# Mutations in a minibinder against a bacterial glutathione S-transferase

A loop phenylalanine marks one end of the binding site on this glutathione S-transferase from Pseudomonadota. From there the site runs across helices that mix nonpolar side chains with glutamates and arginines. All structures and binding outcomes here are computed, not measured in an assay.

Target sequence: MREIVTFLELYLELTVRELYPEAFFGGKVSDNVKERQLKLLTRYIPAFARLAKFSPYIAGDTFTLADCAAAVHLPLVSSCTKIIYGKDLLADLPVKDYLKTLSERPSVQKVNADRKANTELMLSRNK

Starting binder: MSPELRRDVRAFFRSLRRRLRELDPADESFGADGEDGRRKRAAYREFLRVRERQLRDLVRALLRQ

In silico complex, binder last:
Amino acid sequence: MREIVTFLELYLELTVRELYPEAFFGGKVSDNVKERQLKLLTRYIPAFARLAKFSPYIAGDTFTLADCAAAVHLPLVSSCTKIIYGKDLLADLPVKDYLKTLSERPSVQKVNADRKANTELMLSRNK
Amino acid sequence: MSPELRRDVRAFFRSLRRRLRELDPADESFGADGEDGRRKRAAYREFLRVRERQLRDLVRALLRQ
Repeated sequence: MREIVTFLELYLELTVRELYPEAFFGGKVSDNVKERQLKLLTRYIPAFARLAKFSPYIAGDTFTLADCAAAVHLPLVSSCTKIIYGKDLLADLPVKDYLKTLSERPSVQKVNADRKANTELMLSRNK
Repeated sequence: MSPELRRDVRAFFRSLRRRLRELDPADESFGADGEDGRRKRAAYREFLRVRERQLRDLVRALLRQ
């Protein structure tokens, strides 16, 4: 459990974070950084696949802190890599079905709804 | 909640706060010091805060179980 949380944060999220300016915010990320992060993710994603159980939760049959981290980080890894590299680098893992399972929980539904409402408020202020 | 889980949760949020506070995009990512660049940097920082809040809310829901 703690090993999976550390991996999600330090090897997946921290790696894709360097791409967020271009992926989501209209900024620019150099080709050297994009190439470096792709090389890292190509190594890290198979390693993550060996740690994650997806049965049906990240660490096993119980919802844990690892699922809290995965619910937030995995969608961003998928969308960011799809935007930057043209391919969702998590596509070969059962992430879509996993996130669908998580979205059936009321706590996840509420957190996602609150995030969506907050985003709409921020956009209206920035007009 | 077990003492071990509480300790792990505390450590997780400490690490997240440190990383969010210490990481900024490279200056050239959003251009120079124009209004457009400042707006993009502000949106980026707000995005990170929203993610931290999302994580906090999920962990709080876990702790209620």

The binder has two helices joined by a loop. Its Phe30, Tyr44 and Phe47 gather around that phenylalanine, target Phe25, while its Val9, Phe12, Leu55, Leu58, Val59 and Leu62 cover a patch that includes target Leu65, Cys68 and Val72. Each design is made from, and compared with, the best so far, called the current lead.

## Asp8Glu + Ser29Ala + Gly34Ser

Asp8Glu + Ser29Ala + Gly34Ser leaves predicted binding about the same. Binder position 8 loses its contact with target Arg2, and position 34 has no steady partner either way. Alanine at 29, like serine, touches target Pro21 and shares a backbone hydrogen bond with target Lys28, so the hydroxyl seems dispensable. The starting binder remains the current lead.

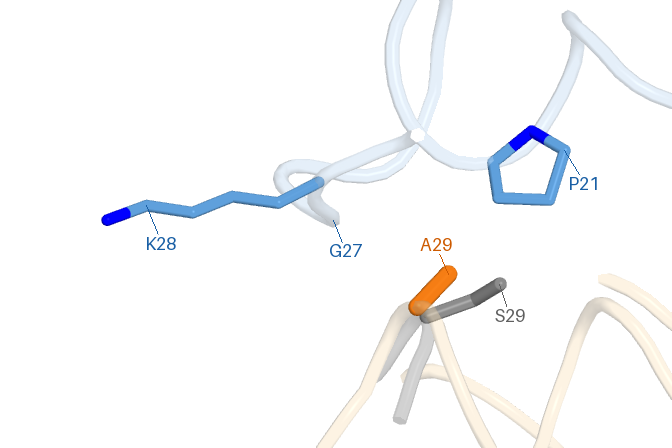
Ser29Ala, with the old side chain gray, the new one orange, and target Pro21, Gly27 and Lys28 blue. Dashes in these pictures mark polar contacts in a single prediction; the text counts only contacts that most of the models share.

## Arg19Leu + Ala26Gly + Tyr44Phe

The calculation favors Arg19Leu + Ala26Gly + Tyr44Phe, which becomes the current lead. Binder position 19 gives up a salt bridge to target Glu9 and contact with Leu10, but also withdraws a positive charge from beside target Arg17. The binder's own Arg17 takes over the bridge. Binder Phe44 keeps the tyrosine's contacts with target Tyr20, Pro21 and Phe25, and position 26 stays unengaged. Relief of repulsion is a plausible cause, though no mutation is isolated.

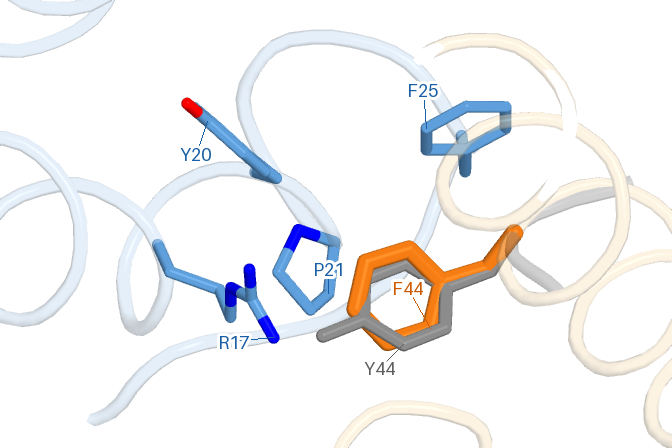
Tyr44Phe beside target Arg17, Tyr20, Pro21 and Phe25.

## Ala11Arg + Leu23Asn + Leu48Gln

The predicted effect of Ala11Arg + Leu23Asn + Leu48Gln is neutral, and the set is not kept. Binder Asn23 gains contact with target Leu14, whereas Gln48 only grazes target Arg17 and Tyr20, against which the leucine rested. Gain and loss may cancel. Binder Arg11 finds no steady partner.

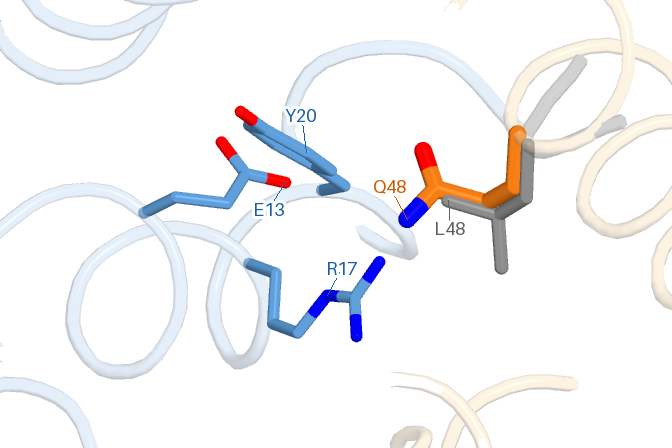
Leu48Gln beside target Glu13, Arg17 and Tyr20.

## Ser29Ala + Phe30Leu + Gln65Glu

With Ser29Ala + Phe30Leu + Gln65Glu, predicted binding is weaker, so the current lead stands. Binder Ala29 preserves its contacts, the smaller Leu30 no longer reaches target Gly27, and Glu65 forms a salt bridge with target Arg105. The cost may lie in the first helix, where binder Phe12, Phe13 and Arg17 lose their respective links to target Arg2, Leu65 and Glu9.

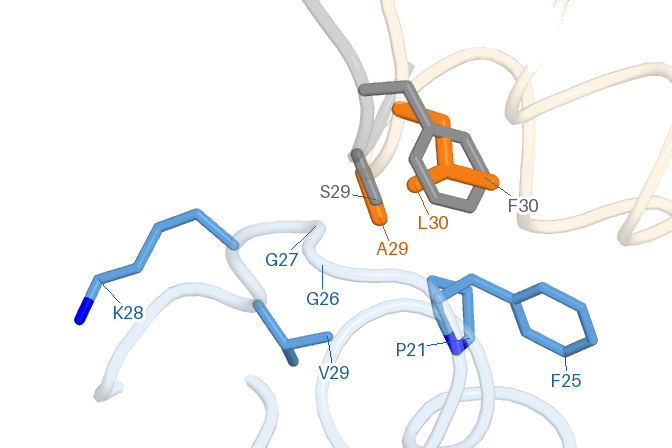
Ser29Ala + Phe30Leu beside target Pro21, Phe25, Gly27 and Lys28.

## Ala32Leu + Phe44Tyr + Arg51Leu

Ala32Leu + Phe44Tyr + Arg51Leu is expected to hurt and is dropped. Binder Leu51 still meets target Val72 and Leu76 and removes a like charge near target Arg115, yet this brings no net benefit. Binder Tyr44 loses target Pro21, Leu32 has no steady partner, and the same first-helix links disappear.

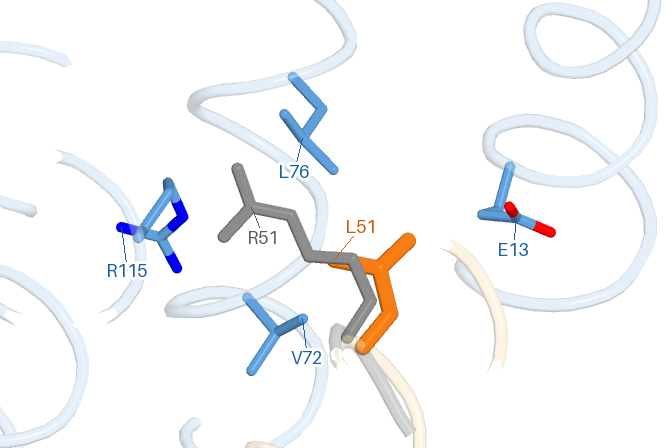
Arg51Leu among target Glu13, Val72, Leu76 and Arg115.

## Phe13Leu + Phe44Tyr + Arg51Leu

Phe13Leu + Phe44Tyr + Arg51Leu is predicted to bind more weakly and is set aside. Binder Leu13 loses the ring's contact with target Leu65, while positions 44 and 51 keep their nonpolar contacts. Both designs carrying Phe44Tyr + Arg51Leu fall behind, which casts suspicion on that pair without separating its members.

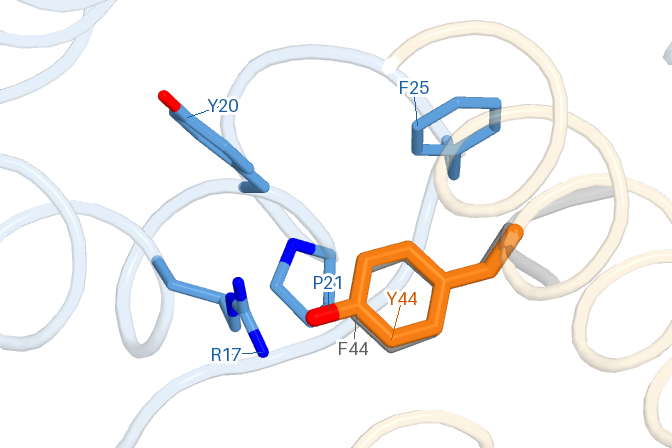
Phe44Tyr beside target Arg17, Tyr20, Pro21 and Phe25.

## Phe12Arg + Phe30Tyr + Glu46Gln + Val50Ala

The calculation disfavors Phe12Arg + Phe30Tyr + Glu46Gln + Val50Ala, and the current lead holds. Binder position 12 leaves target Arg2, Val5 and Leu65 and instead hydrogen-bonds to the target's Thr15, Tyr44 and Leu10 backbone, suggesting that a charge suits the nonpolar patch poorly. Binder Tyr30 loses target Phe25 and Gly27, and Ala50 only brushes target Asn118. A new hydrogen bond from binder Gln46 to target Arg125 apparently cannot compensate.

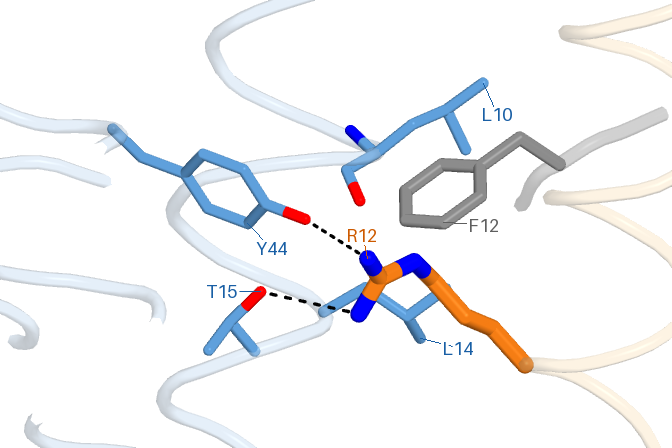
Phe12Arg, with the old binder laid onto the new pose, near target Leu10, Leu14, Thr15 and Tyr44.

## Val9Ala + Ser29Ala + Val50Ser

Val9Ala + Ser29Ala + Val50Ser has a negative predicted effect and is not kept. Binder Ala9 scarcely reaches target Leu65, and binder Phe12 and Phe13 lose that residue too. Uncovering this leucine is a likely cost, since binder Ala29 keeps its contacts and Ser50 trades packing for a hydrogen bond with target Asn118.

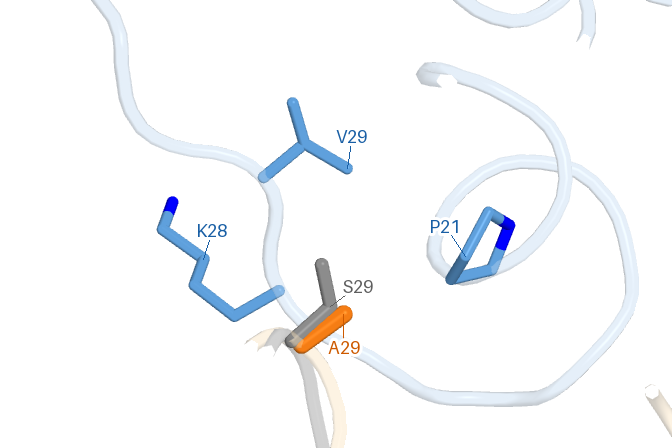
Ser29Ala beside target Pro21, Lys28 and Val29.

## Phe47Ile + Leu58Pro + Ala61Leu

Predicted binding is far weaker for Phe47Ile + Leu58Pro + Ala61Leu, which is discarded. The binder cannot be placed reliably, so its new contacts are unknown. In the current lead, Phe47 lies against target Tyr20, Phe25 and Leu76, Leu58 against target Cys68, Ser107, Val108 and Val111, and Ala61 at the rim. Proline probably disrupts the second helix, and losing the aromatic ring may add to the damage.

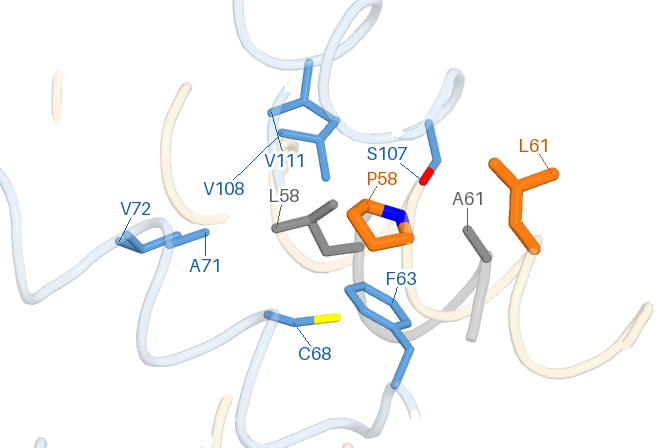
Leu58Pro + Ala61Leu with target Phe63, Cys68, Ser107, Val108 and Val111.

## Ser29Pro + Arg39Lys + Leu58Met

Ser29Pro + Arg39Lys + Leu58Met is strongly disfavored by the calculation and goes no further. Binder Pro29 retains the backbone bond to target Lys28, Lys39 loses the arginine's hydrogen bond to target Asn126, and Met58 exchanges target Ser107 for Ala71. The first-helix links also go, but these changes do not explain so large a drop.

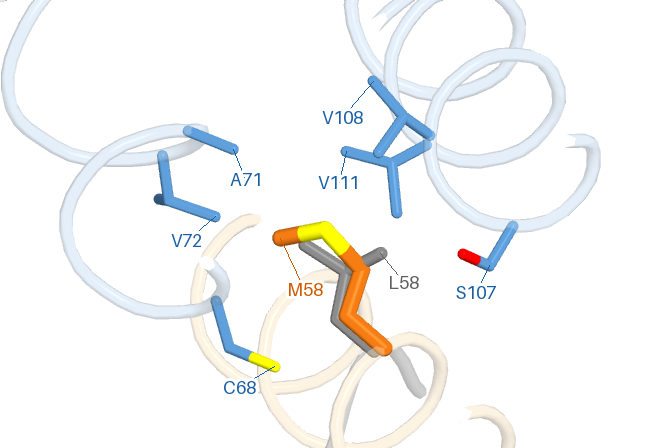
Leu58Met among target Cys68, Ala71, Ser107, Val108 and Val111.

## Pro25Thr + Gln65Glu

Pro25Thr + Gln65Glu is predicted to bind more weakly, leaving the current lead in place. Either residue at binder position 25 merely skims target Glu18. Binder Glu65 again pairs with target Arg105, and again the first helix loses its links to target Arg2, Leu65 and Glu9. The terminal salt bridge may come at the expense of fit elsewhere.

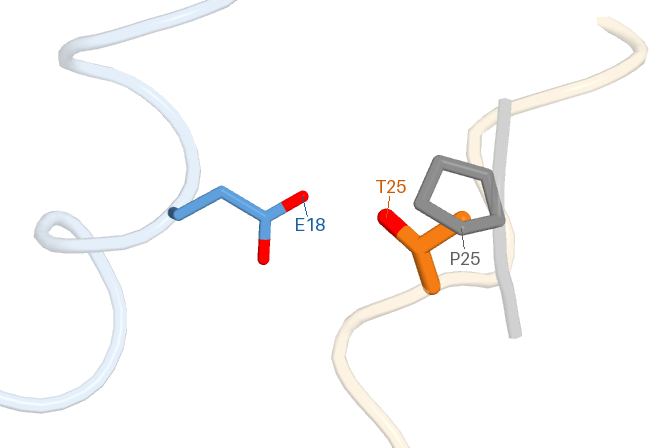
Pro25Thr near target Glu18.

## Phe44Met + Leu48Trp + Gln65Asp

The predicted effect of Phe44Met + Leu48Trp + Gln65Asp is negative, and the set is dropped. Binder Met44 lacks the ring's contact with target Tyr20, while the bulky Trp48 keeps Tyr20 but exchanges target Arg17 for Glu13. Binder Asp65 bridges to target Arg105, accompanied by the same first-helix losses seen with glutamate.

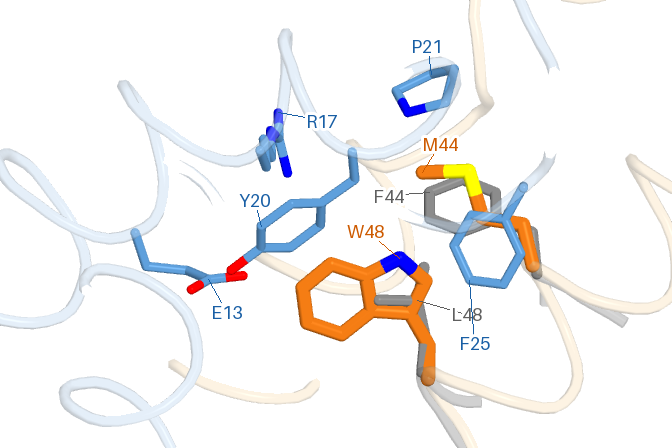
Phe44Met + Leu48Trp beside target Glu13, Arg17, Tyr20, Pro21 and Phe25.

## Ala11Arg + Ser29Ala

Ala11Arg + Ser29Ala is expected to help and becomes the current lead. The contacts do not show why: binder Arg11 has no steady partner, and Ala29 meets target Pro21 and Lys28 just as serine does. Each mutation has already appeared in a neutral design, so the benefit may depend on what accompanies it.

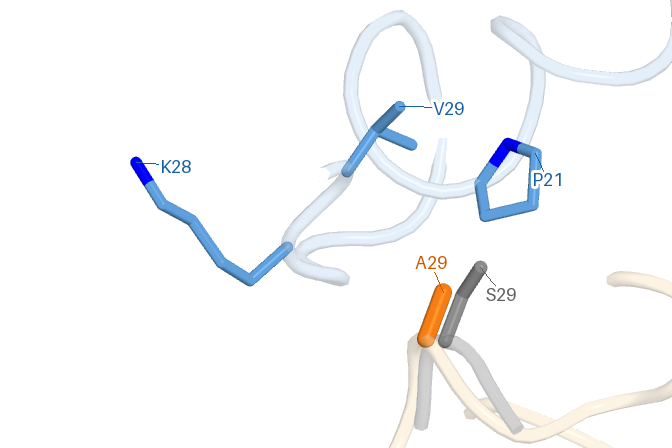
Ser29Ala with target Pro21, Lys28 and Val29.

## Leu48Gln + Leu55Lys

Leu48Gln + Leu55Lys weakens predicted binding and is not adopted. Binder Lys55 gains a salt bridge to target Glu9 and a hydrogen bond to target His73, but leaves target Cys68, and binder Arg17 loses its own bridge to Glu9. Partly burying a charge beside target Val72 may cost more than these bonds return. Binder Gln48 also loosens the contact with target Arg17.

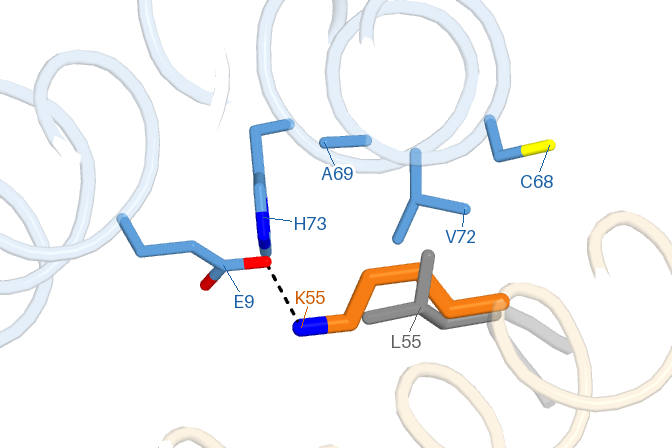
Leu55Lys among target Glu9, Cys68, Ala69, Val72 and His73.

## Asp24Pro + Phe30Leu + Asp57Thr

Asp24Pro + Phe30Leu + Asp57Thr is predicted to bind more tightly and takes over as the current lead. Binder Thr57 keeps contact with target Val111 while removing a negative charge that lies near target Asp114 in the starting complex. This may encourage the new salt bridge between binder Arg53 and Asp114. Binder Pro24 has no steady partner but could stiffen the loop. Binder Leu30 holds target Pro21 and Phe25 without Gly27, so a ring appears unnecessary there.

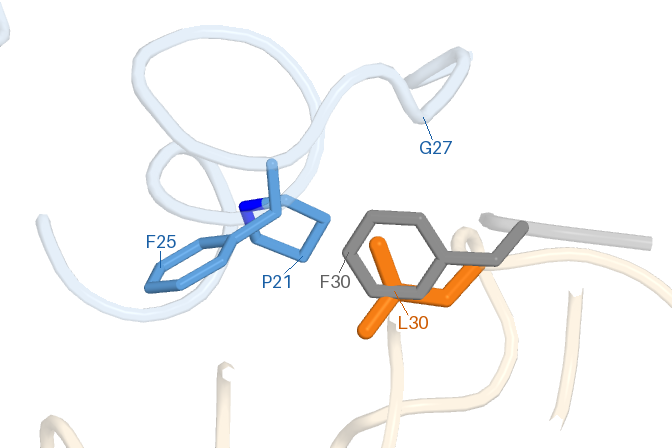
Phe30Leu beside target Pro21, Phe25 and Gly27.

## Pro25Thr + Leu48Gln + Val50Ser + Leu58His

Predicted binding is stronger with Pro25Thr + Leu48Gln + Val50Ser + Leu58His, and all are kept. Binder His58 fits its ring against target Cys68, Val108 and Val111, trading Ser107 for Ala71. Methionine has the same partners in a strongly disfavored design, so these contacts alone do not explain the gain. Binder Thr25 grazes target Arg17, Gln48 releases it, and Ser50 eases away from target Asn118. No single mutation can be credited.

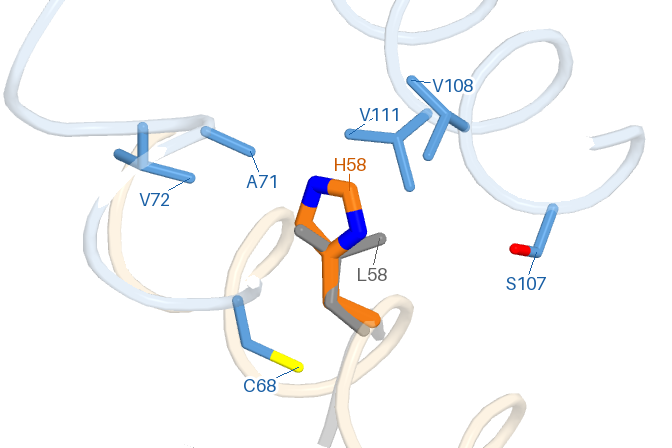
Leu58His among target Cys68, Ala71, Ser107, Val108 and Val111.

## The resulting binder and the target's preferences

This last design is the best overall, with a confidently modelled interface and far stronger predicted binding than the start. It carries Ala11Arg + Arg19Leu + Asp24Pro + Pro25Thr + Ala26Gly + Ser29Ala + Phe30Leu + Tyr44Phe + Leu48Gln + Val50Ser + Asp57Thr + Leu58His.

Final binder: MSPELRRDVRRFFRSLRRLLRELPTGDEALGADGEDGRRKRAAFREFQRSRERQLRTHVRALLRQ

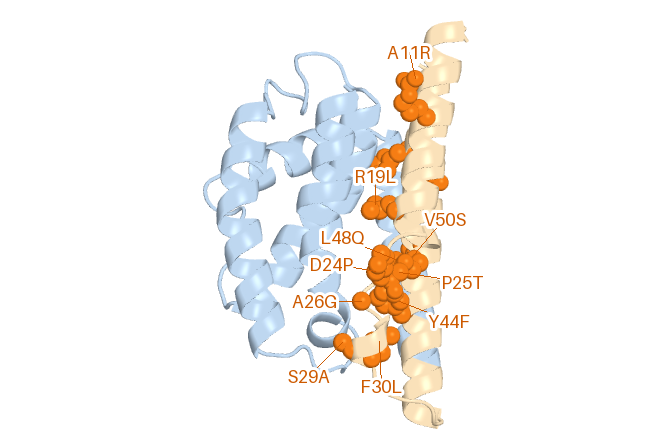
The final complex, with the target pale blue, the binder pale orange, and side chains that differ from the start as orange spheres.

The predictions favor nonpolar cover over two patches, although grouped mutations make each preference an inference. Around target Tyr20, Pro21 and Phe25, they favor phenylalanine at binder positions 44 and 47, leucine or phenylalanine at 30, and alanine at 29, whose backbone bonds to target Lys28. Around target Leu65, Cys68, Val72 and Val111, they favor keeping binder Val9, Phe12, Leu55, Val59 and Leu62, with histidine or leucine at 58. Between the patches they favor binder Arg51, which pairs with target Glu13 in the final model. Uncharged residues at binder positions 19 and 57 appear to suit the nearby target Arg17 and Asp114.

The calculation disfavors designs with a charge at binder position 12 or 55, a smaller side chain at 9, proline at 29 or 58, or an acid at 65. An added salt bridge repeatedly fails to improve predicted binding when nonpolar contacts are lost alongside it.